The starting design is a 78-residue helical minibinder directed at the peptidoglycan-associated lipoprotein of Helicobacteraceae.

Starting design: DILEKYEKKAEKLLKSLEEDGLDKKLLSQLKKHARMILDMGDPNDPDVPEHIKNFYKNVIFSAEKLGLDADKYKKMIQ

Target: MKKSLVFGSLVAALLMVGCSQKSGNVGTSSAQDSTANQGVSQGYVGGRDNFVNLEERIQYVEGGLQNVFFNFDQFVIRADMQNVVDNDANVLKDVSAAPLSVRVEGNTDEWGTDEYNYALGLKRAVAVKEALVAKGVSESKIVLVSYGESKPTCTQKTRECWAENRKVTFKMLP

Folding the sequences together gives this model.
Amino acid sequence: MKKSLVFGSLVAALLMVGCSQKSGNVGTSSAQDSTANQGVSQGYVGGRDNFVNLEERIQYVEGGLQNVFFNFDQFVIRADMQNVVDNDANVLKDVSAAPLSVRVEGNTDEWGTDEYNYALGLKRAVAVKEALVAKGVSESKIVLVSYGESKPTCTQKTRECWAENRKVTFKMLP
Amino acid sequence: DILEKYEKKAEKLLKSLEEDGLDKKLLSQLKKHARMILDMGDPNDPDVPEHIKNFYKNVIFSAEKLGLDADKYKKMIQ
Repeated sequence: MKKSLVFGSLVAALLMVGCSQKSGNVGTSSAQDSTANQGVSQGYVGGRDNFVNLEERIQYVEGGLQNVFFNFDQFVIRADMQNVVDNDANVLKDVSAAPLSVRVEGNTDEWGTDEYNYALGLKRAVAVKEALVAKGVSESKIVLVSYGESKPTCTQKTRECWAENRKVTFKMLP
Repeated sequence: DILEKYEKKAEKLLKSLEEDGLDKKLLSQLKKHARMILDMGDPNDPDVPEHIKNFYKNVIFSAEKLGLDADKYKKMIQ
């Protein structure tokens, strides 16, 4: 039988990048100006409602949302994810998100059956929905899905990769 | 040793599920899960007990989803 494999610390690196508080987009400035498609987020600054089109609004709001990560086989939101959920709730309550709905998407790593992982992903999505509603996000704004293990972000067989897949993600809807 | 005991119990569970008519795709997924634990498990790896527990949860869940007698499998796991 093989020895111990890989150390699981990749999630911590994601947290260190997570919460950009600063944006160059105060007032009418847009994160989507001529350089906006470079993939470097300037962070999210609430209060904006001056978008060229719906796609720009969606990209702006999605840029402010952060994924919520979970421990193996758990659907309880970790203590270190509470600030992330606070941020996501604030983004979803902002005027920039007012005309949009949000799809809250539950994901798992590959450990288990498709059906078990679908159920686990759904429980994760529900936990995040309930936390957002408790923080003032309108329940009518939220749509739930579970992908289980079917939409991995990372496909290598490492602890870090499995941790990267254990998450709730967000997709803004018109 | 924990992996050796697990392997014997997993074999009994999987065989019983097959005899009880568990869906072939679901059975194949459970077999894959069992193999992943054995192939990647070091008996001294602190994650092994949690992976084993997760496999047992998947067995019970699968039995329940297919309308099999889940209590039978719960007793076999104990």

The binder's second helix lies along the target's E110 to D114, a loop leading into a helix. Its third helix covers target F72, D73, W111 and the surface around Y116, while binder D45 and D47 form salt bridges with target R159. All structures and changes in binding here come from computation, not measurement. Each variant is built on and compared with the reference, the best design up to that point.

What happens with I37->M in the binder's second helix and H51->V in its third?

Computed binding goes up, and this variant becomes the reference. Both positions keep their target partners, W111 for M37 and both F72 and W111 for V51, while binder N54 gains packing against target D73. A compact, nonpolar valine may suit the two aromatic rings better than histidine, but this pair alone cannot assign the credit.

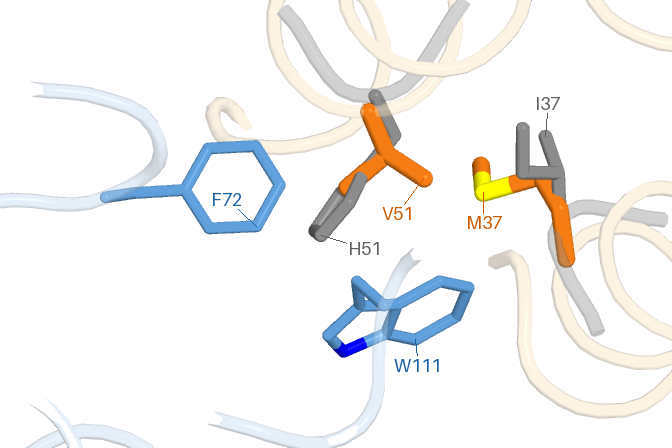
I37->M and H51->V beside target F72 and W111, with old side chains gray, new ones orange and target residues blue. Throughout, dashed lines are the polar contacts of just the one model drawn; the text goes by what most predictions agree on, which may be fewer bonds.

How does the third helix take V51->W together with K57->I?

The modelled interaction gets much weaker. V51 rests on target F72 and W111, and K57 pairs with target D73 while leaning on Y116; neither new residue keeps a steady contact, and the binder shifts. Crowding by tryptophan, loss of the salt bridge, or both could be responsible.

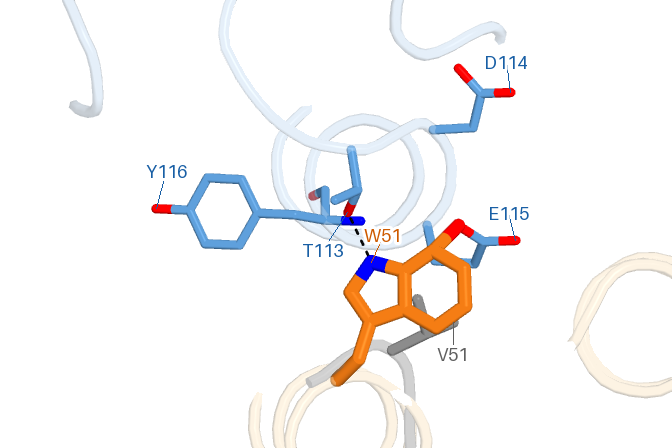
V51->W, with target T113, D114, E115 and Y116.

What about K25->Y in the second helix with E50->D in the third?

The pair is predicted to destabilize the complex greatly. K25 only grazes target D114 in this reference, and E50 lies against target F72. Both contacts vanish as the binder moves, along with binder Q29's hydrogen bond to the D114 backbone. Aspartate may be too short to reach F72, and tyrosine removes a positive charge near D114.

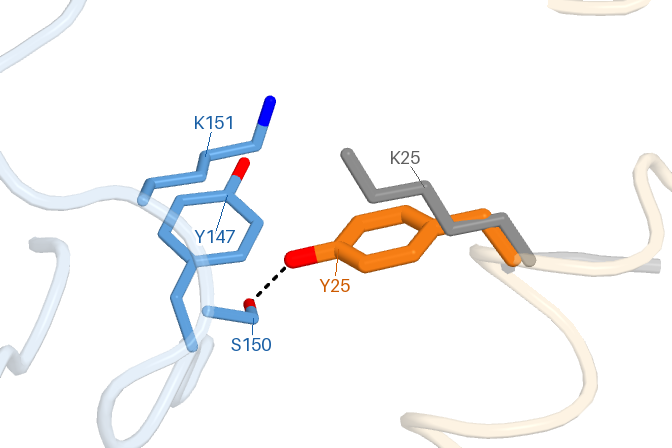
K25->Y, with target Y147, S150 and K151.

What does F61->E do, further along the third helix?

Computed binding drops sharply. Phenylalanine spans E115, Y116 and A119 on a target helix, whereas glutamate reaches only Y116 from a shifted pose. Losing the ring and bringing a negative charge toward E115 probably both count against it.

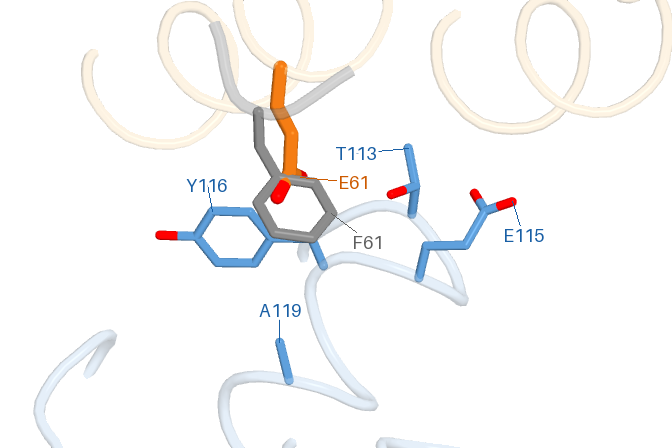
F61->E, with target T113, E115, Y116 and A119.

How does Q29->K fare in the second helix?

It makes the modelled interaction far weaker. Glutamine packs against target T113 and D114 and hydrogen-bonds to both the backbone and side chain of D114. Lysine still touches T113 but trades those bonds for a salt bridge, and the binder repositions. Charge pairing seems a poor substitute for the amide's two-point hold.

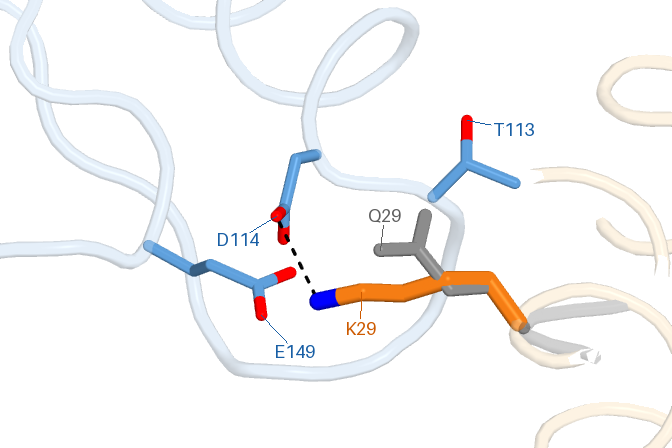
Q29->K, with target T113, D114 and E149.

What follows from N54->F and N58->E, both in the third helix?

A large loss of computed binding follows. F54 adds target W111, G112 and Y116 to its contacts but gives up asparagine's hydrogen bond to D73. E58 keeps the contacts of N58, including hydrogen bonds to target T113. Elsewhere, binder V51 leaves target F72 and binder M40 meets target L5. The lost bond or a partly buried charge may outweigh the broader packing.

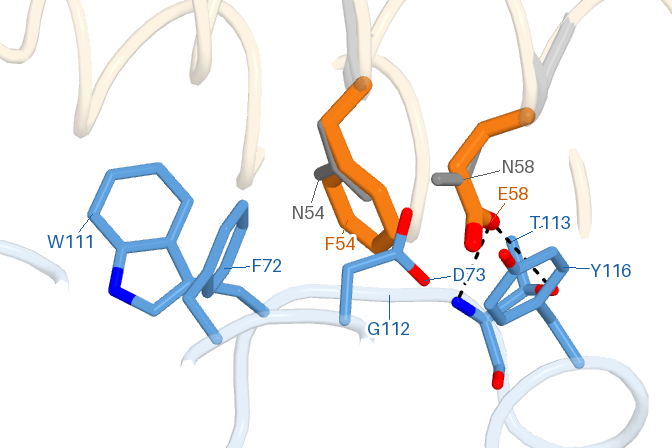
N54->F and N58->E, with target F72, D73, W111, T113 and Y116.

And if position 29 takes histidine, as Q29->H?

Strong destabilization of the complex is predicted. The variant cannot be placed reliably on the target, so its contacts are unknown. Like lysine, histidine may be unable to reproduce glutamine's hydrogen bonds with target D114.

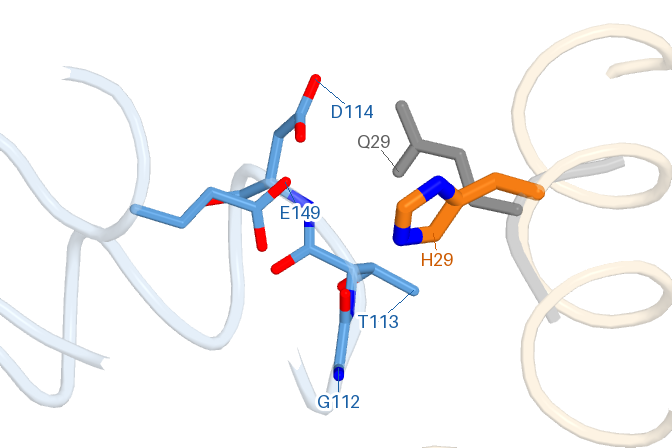
Q29->H, laid onto the reference pose beside target G112, T113 and D114.

What is the effect of M40->D in the second helix?

Computed binding falls steeply. Neither methionine nor aspartate touches the target consistently, so the contacts do not explain the result.

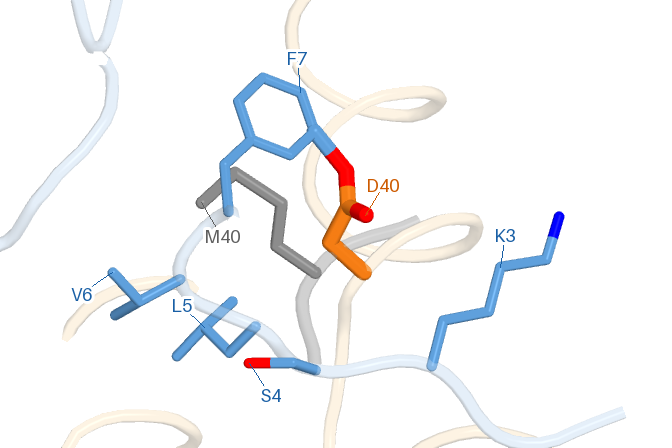
M40->D, with target residues K3 through F7.

How do H33->F and K57->W work together?

The modelled interaction weakens greatly, and no dependable pose emerges. In the reference, H33 on the second helix meets target W111 and G112, while K57 on the third pairs with target D73. Losing that charge pair is a plausible cause, though phenylalanine's share cannot be separated.

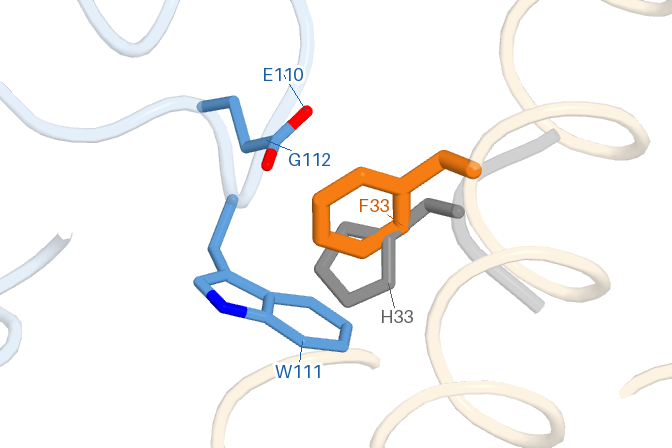
H33->F, laid onto the reference pose beside target E110, W111 and G112.

What comes of K32->S in the second helix?

It is predicted to destabilize the complex severely. The binder shifts, yet neither side chain has a lasting target contact, which leaves the cause unclear.

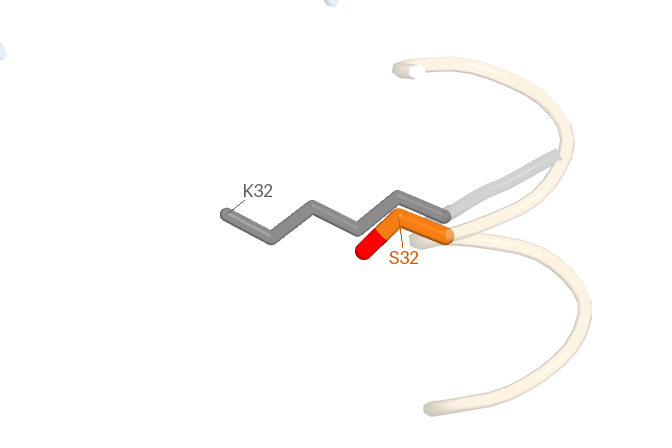
K32->S, with no target residue near enough to be drawn.

What does D47->F do, early in the third helix?

The modelled interaction gets stronger, and F47 joins M37 and V51 in the new reference. Aspartate's salt bridge to target R159 gives way to packing against F72, W111, R159 and W162, although binder H33 loses touch with target G112. This largely aromatic patch appears to reward a ring more than a complementary charge.

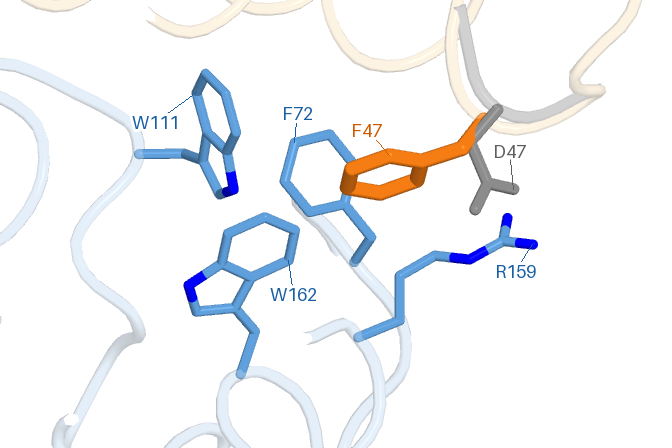
D47->F, with target F72, W111, R159 and W162.

What if M37->I and F47->D restore two starting residues?

Computed binding is essentially unchanged, so the reference keeps M37 and F47. D47 exchanges the aromatic packing for its salt bridge with target R159, while I37 settles against target W111, which M37 now only brushes. Binder H33 regains target G112, and binder K25 loses its salt bridge to target D114. Isoleucine's packing may offset the loss of the ring.

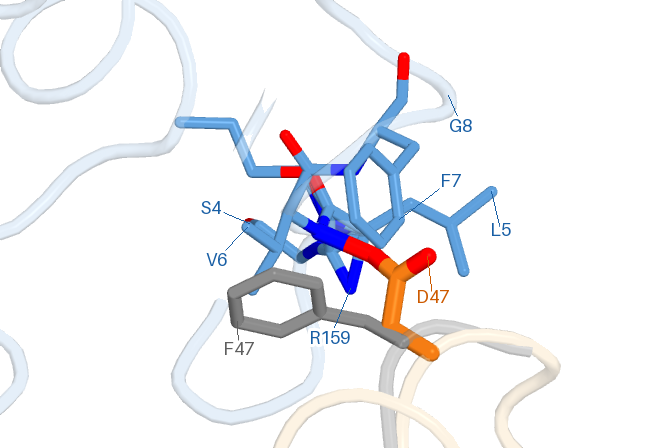
F47->D, with target R159 and S4 through G8.

How does K57->L fare on its own?

Predicted binding goes down by a wide margin. Lysine's salt bridge to target D73 and its packing on Y116 both disappear, and leucine merely skims target I142 on a displaced binder. Every variant that removes this lysine does much worse, suggesting that its long, positively charged side chain helps anchor the third helix.

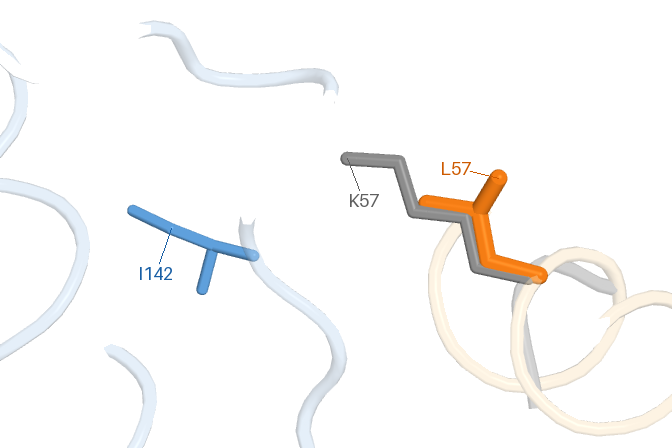
K57->L, with target I142.

What happens when F47->D is combined with V51->H?

The complex is predicted to be far less stable. The reference packs both positions against target F72 and W111, but the variant's placement is too uncertain to show new contacts. Since D47 is tolerated alongside V51, histidine is the likelier main cause.

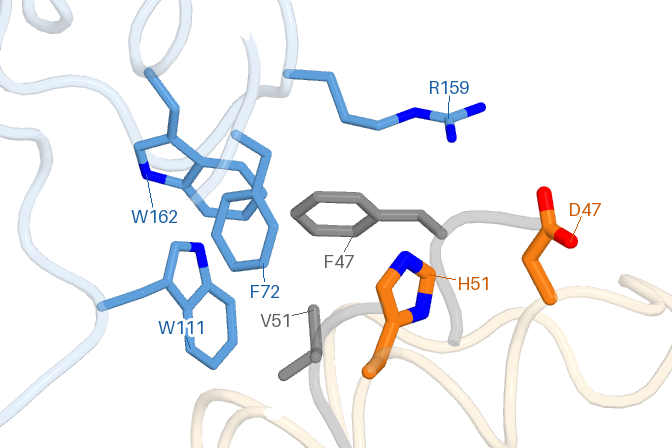
F47->D and V51->H, laid onto the reference pose beside target F72, W111, R159 and W162.

And V51->H alone, with F47 in place?

The modelled interaction becomes much weaker. Histidine still touches target F72 and W111 and even adds a hydrogen bond to W111, but binder F47 loses F72 and binder N54 no longer packs against target D73. Valine's advantage is isolated here, and probably lies in leaving room for its neighbors to seat.

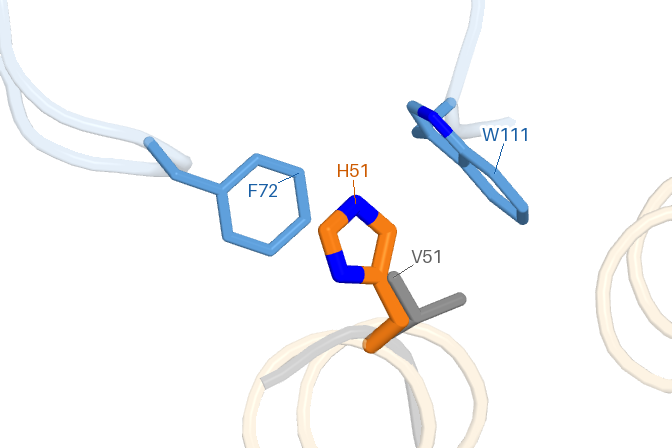
V51->H, with target F72 and W111.

The best design overall carries I37->M, D47->F and H51->V. Its computed binding is far stronger than the start's, and its interface is predicted with confidence.

Best design: DILEKYEKKAEKLLKSLEEDGLDKKLLSQLKKHARMMLDMGDPNDPFVPEVIKNFYKNVIFSAEKLGLDADKYKKMIQ

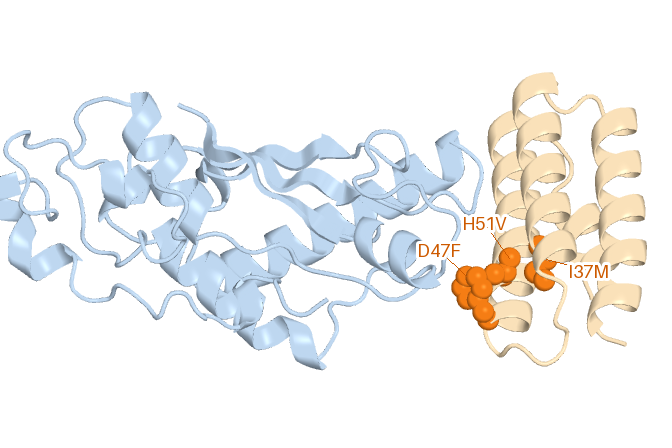
The whole complex, with the target pale blue, the binder pale orange and the side chains that differ from the start as orange spheres.

What, then, does this target want from a binder?

The predictions favor nonpolar packing on target F72 and W111, with a compact valine at binder position 51 and a phenylalanine at 47 that also reaches target R159 and W162. Valine has the stronger support, and methionine at 37 shows no separate advantage over isoleucine. They also favor binder F61 against the target helix around Y116, the Q29 amide on target D114, and the K57 charge on target D73. Binder N54 and N58, tested only together, supply hydrogen bonds to target D73 and T113.

The predictions disfavor bulky rings at 51, an acid at 61, nonpolar residues at 57, and lysine or histidine at 29. They also favor keeping binder K32 and M40, despite their lack of steady contacts, and warn against adding contacts at the expense of existing hydrogen bonds or a neighbor's fit.